Q: How does the starting minibinder sit on its target, a leucine-rich repeat domain-containing protein from a Candidatus Lokiarchaeota archaeon?

Target: MSDIKFVEYKGVKYKILSDPDHMDFLNLSGLDIEDITDVKNLEKVKNLKSLILKDNRITKIAGLGNLMDLEYLILNGNNIRKIEGLDKLKS

Starting design: MKLEDFIKSEKGDKTVFILVNDKTNNLLFVYYDKKKGGVLKYYDQVGNVLYEATAKDEEDMKEVIEEFIEKFKEEFSEEFIKKVREFRKKL

The two are predicted to dock like this:
């Protein structure tokens, strides 16, 4: 288990941000993401509390099952048709 | 799972507010602890800090939030400003 400091999408690195209580959050808004699994290293981020996927092109929520600490998920501005794997998340 | 366009967490003396600017995908982060004061950070989409301010108490935090709004007002939508001011009012 490594200390992951960023995720990568289409060659660009996006920093994992922390609040003073060391709970991590990540902004992946507005990137035209269709498939969440295309974000490299996202599945390896263990302490992610908040994930922002606003204004992408996501149609199915998948690939988030390993984010056991996730409490907040922002999906506004997508084309969600199917929700899978959210019943394991704390929210 | 909540599908809101912002994150607000109130746990004990601590409040966290996260809102993405829909025009730029920059991220507003506000943390406030009734006992310790707070911090406002504004990040670009990849995680670099564009603006940061600290506050010692609630009154100061409200001033810091308003100063932030005025500094970046030209890049904000009316809806973004409204949501930030609603948070400030209920702080």
């Amino acid at each position: 288990m490594s200390d992951i400091k960023f995720v990568e999408y289409k060659g660009v690195k996006y920093k994992i941000l922390s609040d003073p209580d060391h709970m991590d959050f990540l902004n992946l808004s507005g990137l035209d993401i269709e498939d969440i699994t295309d974000v490299k290293n996202l599945e390896k981020v263990k302490n992610l509390k908040s994930l922002i996927l606003k204004d992408n092109r996501i149609t199915k929520i998948a690939g988030l099952g390993n984010l056991m600490d996730l409490e907040y998920l922002i999906l506004n501005g997508n084309n969600i048709r199917k929700i899978e794997g959210l019943d394991k998340l704390k929210s | 799972m909540k599908l809101e366009d912002f994150i607000k967490s109130e746990k004990g003396d601590k409040t966290v507010f996260i809102l993405v600017n829909d025009k730029t995908n920059n991220l507003l982060f506000v943390y406030y602890d009734k006992k310790k004061g707070g911090v406002l950070k504004y990040y670009d989409q990849v995680g670099n800090v564009l603006y940061e301010a600290t506050a010692k108490d609630e009154e100061d935090m409200k001033e810091v939030i308003e100063e932030f709004i005025e500094k970046f007002k030209e890049e904000f939508s009316e809806e973004f400003i409204k949501k930030v001011r609603e948070f400030r009012k209920k702080l």

A: The binder lays its strands across the target's. Binder Ile18, Leu27, Phe29 and Tyr43 surround target Phe25, while binder Lys14 and Tyr31 meet the target loop carrying Asp21. All structures and binding effects here come from computer models of the interface, not from measurements.

Q: What does F6Y+S9A+N26A do?

A: Binder Phe6 grazes target Ile74, Ser9 hydrogen-bonds to target Tyr72, and Asn26 has no steady partner. The prediction is essentially unchanged, so the start remains the running best. Ala9 still rests on target Tyr72, suggesting the hydrogen bond is dispensable.

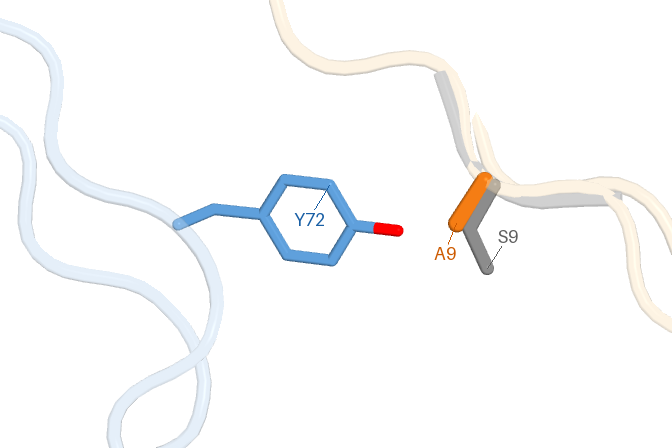
S9A beside target Tyr72, with the old side chain gray, the new one orange and target residues blue. Each close-up shows one of several predicted models, with close polar atoms joined by dashes; the discussion ignores those that don't recur across predictions.

Q: And E4R+N25R+Y31V+G47A?

A: Binder Asn25 bonds to target Asn27 and Ser29, and Tyr31 covers target Pro20 and Asp21; the other two make glancing contact. The result is a large predicted loss. Arg25 pairs with target Asp55, but Val31 shifts to target His22 and binder Lys14 loses its salt bridge. A loosened hold on the Asp21 loop may contribute.

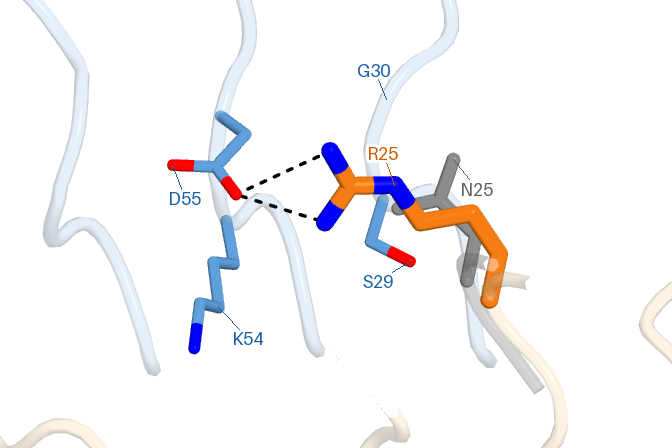
N25R near target Ser29, Gly30 and Asp55.

Q: How does L3I+N21A+K73E fare?

A: Binder Leu3 brushes target Asn76, while the other two lack steady contacts. A predicted gain makes this the running best. Ile3 settles against target Leu73 and Leu75, and binder Met1 reaches target Leu70, Glu71 and Leu73. Hydrophobic packing by the binder's N-terminus is the likeliest explanation.

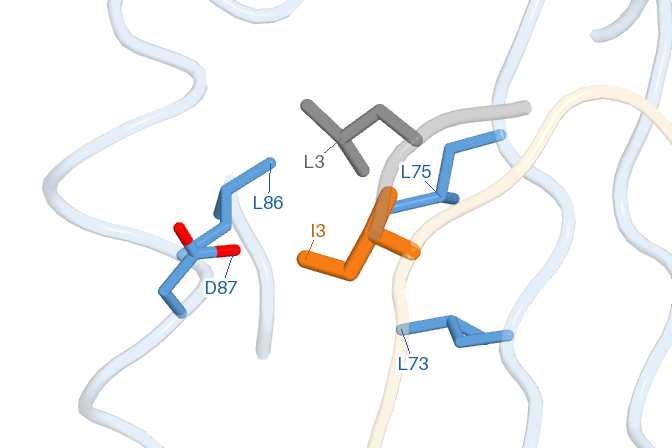
L3I with target Leu73, Leu75 and Leu86.

Q: What about adding I7V+S9R+Y31F?

A: Binder Ile7 touches target Tyr72 and Ile74, Ser9 touches target Tyr72, and Tyr31 lies on target Pro20. This trial brings a predicted gain and is carried forward. Val7 and Phe31 keep those contacts, while Arg9 adds target Met23 and takes over from binder Lys11 in a salt bridge to target Glu71. Arginine's reach plausibly helps, though its effect is not isolated.

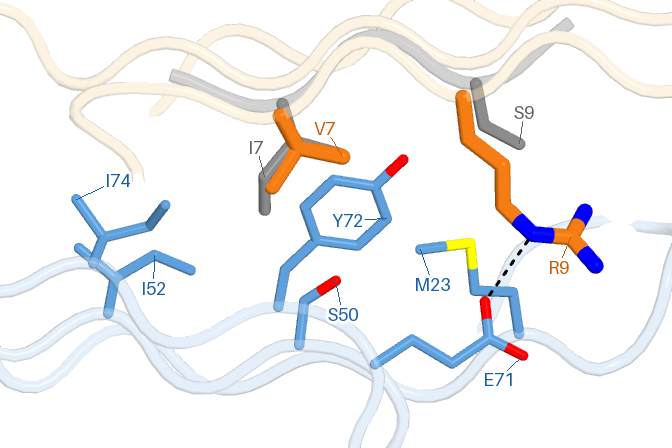
I7V+S9R among target Met23, Glu71, Tyr72 and Ile74.

Q: What comes of E4V+N25K+F29S+F31Y?

A: Binder Glu4 pairs backbones with target Leu73, and Asn25 bonds to target Asn27 and Ser29. Binder Phe29 covers target Asp19 and Phe25, with Phe31 on target Pro20. The set earns a predicted gain and becomes the running best. Val4 adds packing against target Tyr72, Lys25 forms a salt bridge with target Asp55, and the restored Tyr31 hydrogen-bonds to target Asp21. Any of these could contribute.

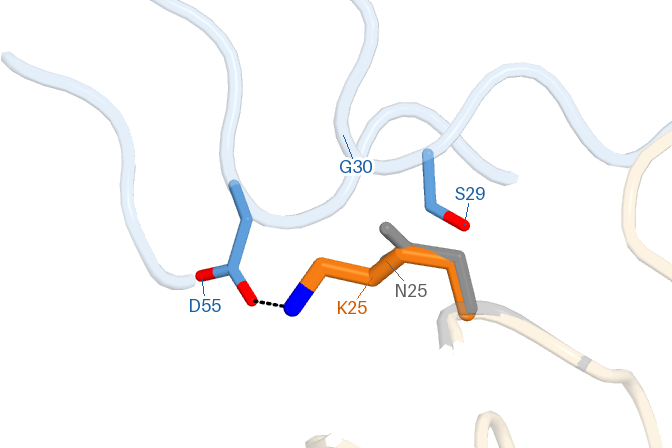
N25K beside target Ser29, Gly30 and Asp55.

Q: And V7M+I18W+G47W?

A: Binder Val7 rests on target Tyr72 and Ile18 on target Phe25, while Gly47 skims target Lys15 and Leu17. A large predicted loss follows. Both tryptophans find contacts, but binder Leu27 parts from target Asn27 and Ile52. The added bulk may disturb how the sheets fit.

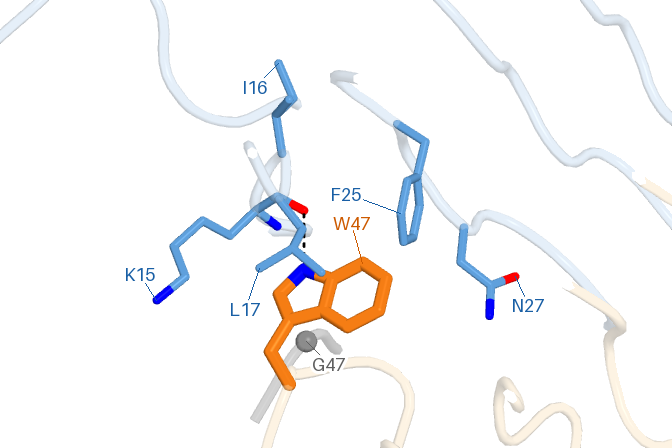
G47W with target Lys15, Leu17, Phe25 and Asn27.

Q: What happens with K25L+N26Y+L27T+Y31H?

A: Binder Lys25 pairs with target Asp55, Asn26 grazes target Asn27, Leu27 contacts target Phe25, Asn27 and Ile52, and Tyr31 spans target Asp19 to Asp21. The predicted loss is large. Leu25 cannot form the salt bridge, Thr27 gives up target Ile52, and His31 leaves target Pro20 and Asp21. New hydrogen bonds apparently fail to repay the lost packing.

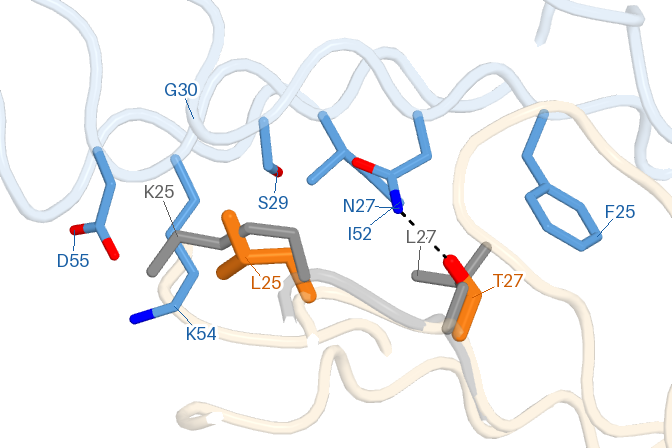
K25L+L27T near target Phe25, Asn27, Ile52 and Asp55.

Q: How about M1K+I3P+V4S+Y31F?

A: Binder Met1 nestles among target leucines, Ile3 and Val4 line the target strand around Leu73, and Tyr31 bonds to target Asp21. This gives a predicted loss. Lys1 has no steady contact, the N-terminal backbone pairing disappears, and Phe31 keeps its packing without the hydrogen bond. Charge probably suits the leucine patch poorly, and proline tends to disrupt strands.

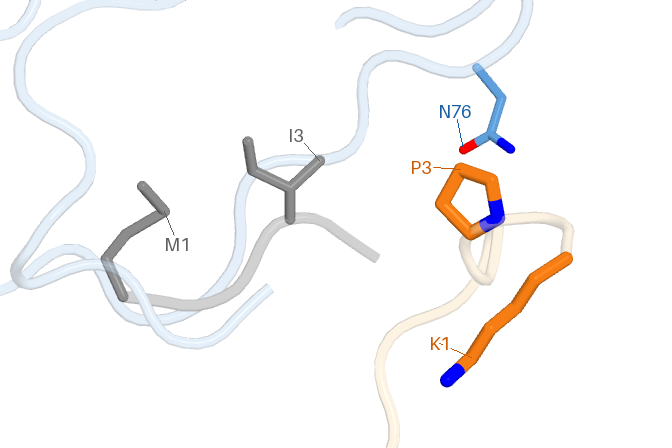
M1K+I3P near target Asn76, with the old binder laid onto the new pose.

Q: What does R9E+K25R+G47D do?

A: Binder Arg9 and Lys25 pair with target Glu71 and Asp55 respectively, and Gly47 skims target Lys15. The models give a large predicted loss. Arg25 keeps its salt bridge and Asp47 gains one to target Lys15, but Glu9 sits near the like-charged target Glu71. Repulsion is a plausible cause, as is losing the glycine.

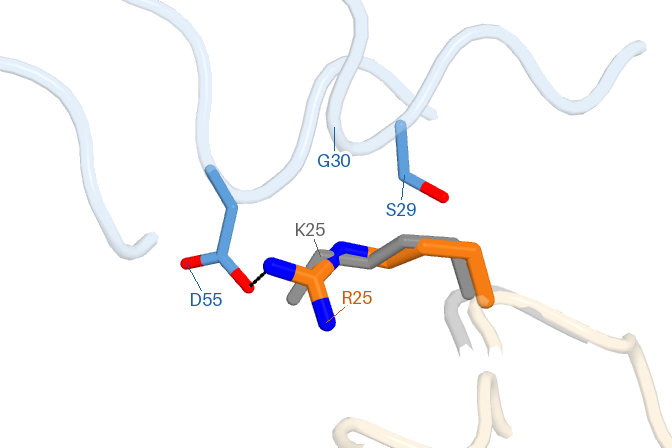
K25R with target Ser29, Gly30 and Asp55.

Q: And D5Q+R9H+V20T+Y43T?

A: Binder Asp5 touches target Asn76, Arg9 bridges to target Glu71, Val20 meets target Lys54, and Tyr43 covers target Leu17 and Phe25. This too is a large predicted loss. His9 bonds to target Tyr72 but lacks the salt bridge, and Thr43 falls short of target Phe25. Either shortening could matter.

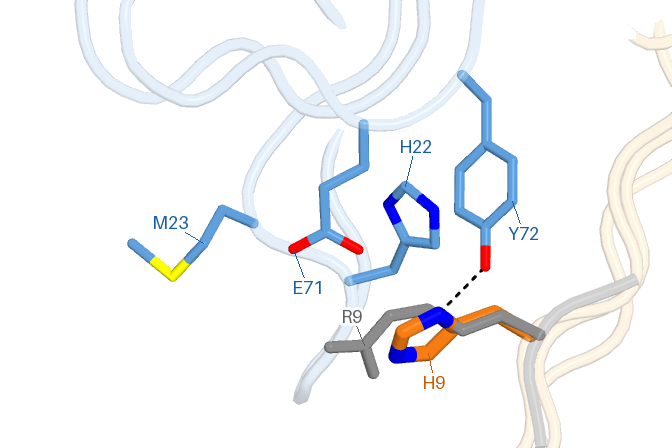
R9H beside target Met23, Glu71 and Tyr72.

Q: Where does V16S+K23R+Q45P+D60E lead?

A: Binder Gln45 bonds to the backbone of target Ser29, Val16 brushes target Asp19, and the others have no steady partner. Predicted binding holds about level, and the running best stays. Pro45 drops the hydrogen bond, which suggests it contributes little.

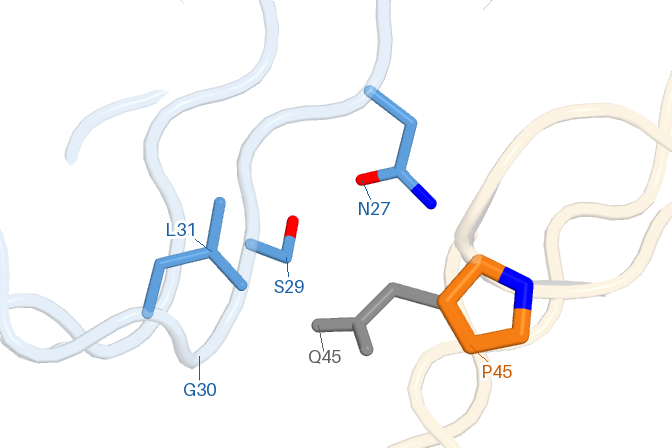
Q45P near target Asn27, Ser29 and Leu31.

Q: What about K2R+K14N+I18N?

A: Binder Lys2 pairs backbones with target Glu71 and Leu73, Lys14 bridges to target Asp21, and Ile18 touches target Phe25. There is no clear predicted change, so none is kept. Arg2 preserves the backbone bonds, Asn14 hydrogen-bonds to target Asp21, and Asn18 only grazes target Phe25. These positions seem to allow some latitude.

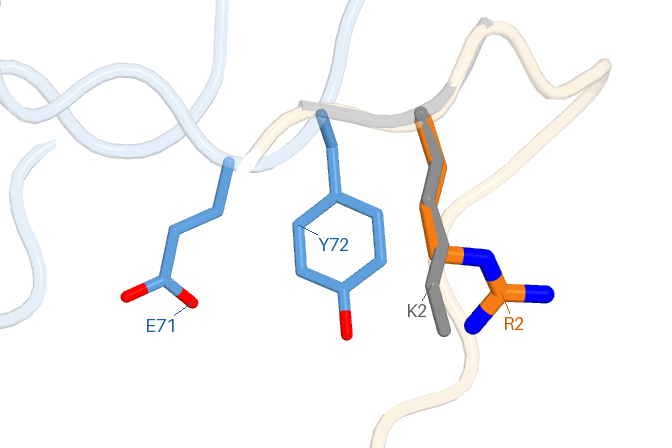
K2R beside target Glu71 and Tyr72.

Q: How does F6R+K14I+Y31V+G47I fare?

A: Binder Lys14 and Tyr31 hold target Asp21, while Phe6 and Gly47 make only light contact. It suffers a large predicted loss. Ile14 and Val31 largely release the target loop, and Ile47 presses on target Lys15. Binder Arg9 picks up target Asp21, apparently without compensating.

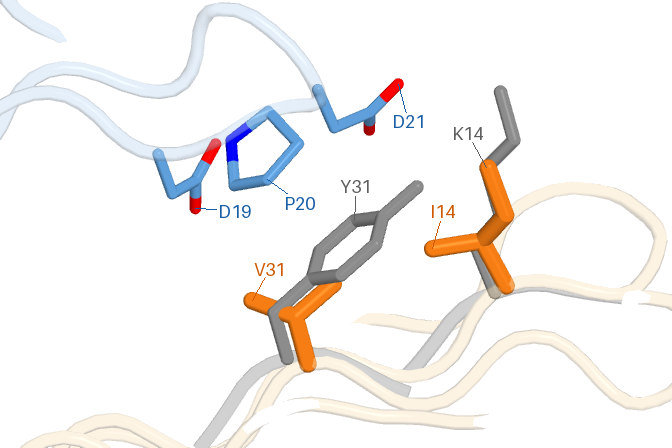
Y31V+K14I with target Asp19, Pro20 and Asp21.

Q: And V7F+K25V+Y31Q?

A: Binder Val7 contacts target Tyr72, Lys25 pairs with target Asp55, and Tyr31 spans target Asp19 to Asp21. Again the predicted loss is large. Phe7 adds target Met23, but binder Arg9 leaves target Tyr72, Val25 lacks the salt bridge, and Gln31 retains only target Asp19. The damage may be cumulative.

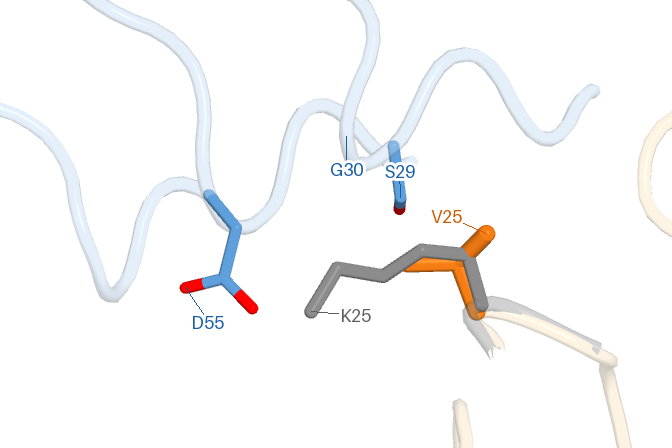
K25V near target Ser29, Gly30 and Asp55.

Q: What happens with K14N+S29W+G47E?

A: Binder Lys14 pairs with target Asp21, binder Ser29 touches target Phe25, and Gly47 skims target Lys15 and Leu17. The trial ends in a large predicted loss. Asn14 loses contact, Trp29 adds target His22, and Glu47 leans on target Lys15 and Leu17. Since K14N also appears in a neutral trial, the two enlargements are likelier culprits.

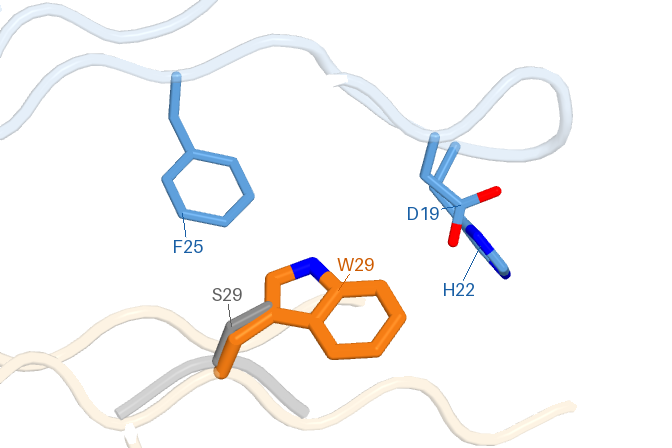
S29W among target Asp19, His22 and Phe25.

Q: What does D22E+K25N+E70D do?

A: Binder Asp22 grazes target Lys54, Lys25 bridges to target Asp55, and Glu70 has no steady contact. The prediction barely moves, leaving the running best in place. Asn25 trades the salt bridge for a hydrogen bond to target Ser29, so a charge here looks optional.

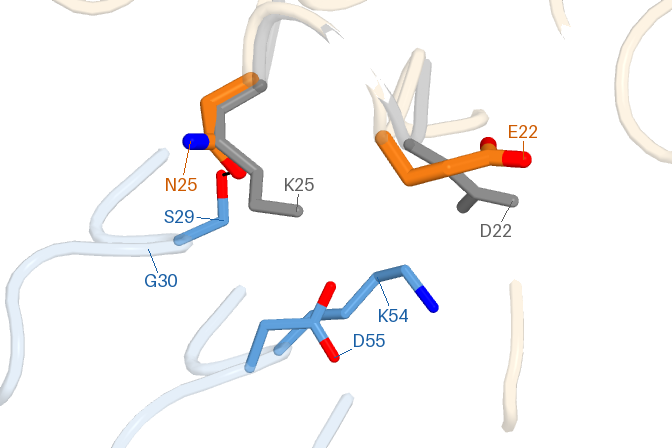
K25N+D22E with target Ser29, Lys54 and Asp55.

Q: Which design is best overall?

A: The one from the fifth trial, a large predicted gain over the start with a confidently modelled interface. It carries L3I+E4V+I7V+S9R+N21A+N25K+F29S+K73E.

Final design: MKIVDFVKREKGDKTVFILVADKTKNLLSVYYDKKKGGVLKYYDQVGNVLYEATAKDEEDMKEVIEEFIEKFEEEFSEEFIKKVREFRKKL

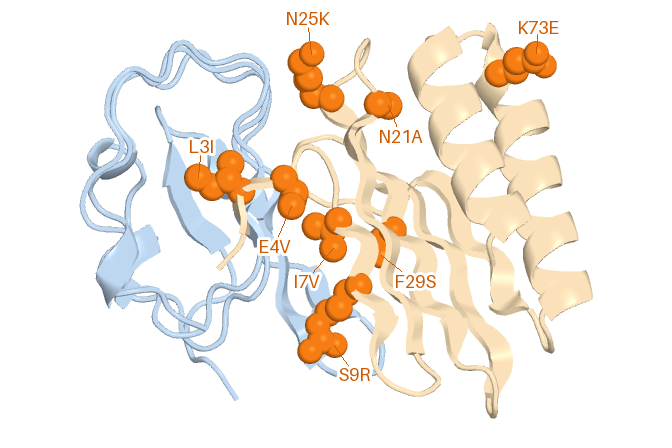
The final complex, with the target pale blue, the binder pale orange and side chains that differ from the start as orange spheres.

Q: What does this target want from a binder?

A: Because the mutations come in groups, individual roles are inferences. The predictions favor a hydrophobic N-terminus, with binder Met1, Ile3 and Val4 along the target strand around Leu73 and the backbones paired. They favor binder Arg9 near target Glu71, Leu27 and Tyr43 on target Phe25, and tyrosine, or perhaps phenylalanine, at position 31 against target Pro20. Lysine or asparagine suits binder position 25.

They disfavor a charged residue at binder position 1 combined with proline at 3, an acid at 9, smaller side chains at 31, and added bulk around target Phe25. They also favor keeping binder Gly47, since every trial replacing it shows a large predicted loss, even when the new side chain adds contacts.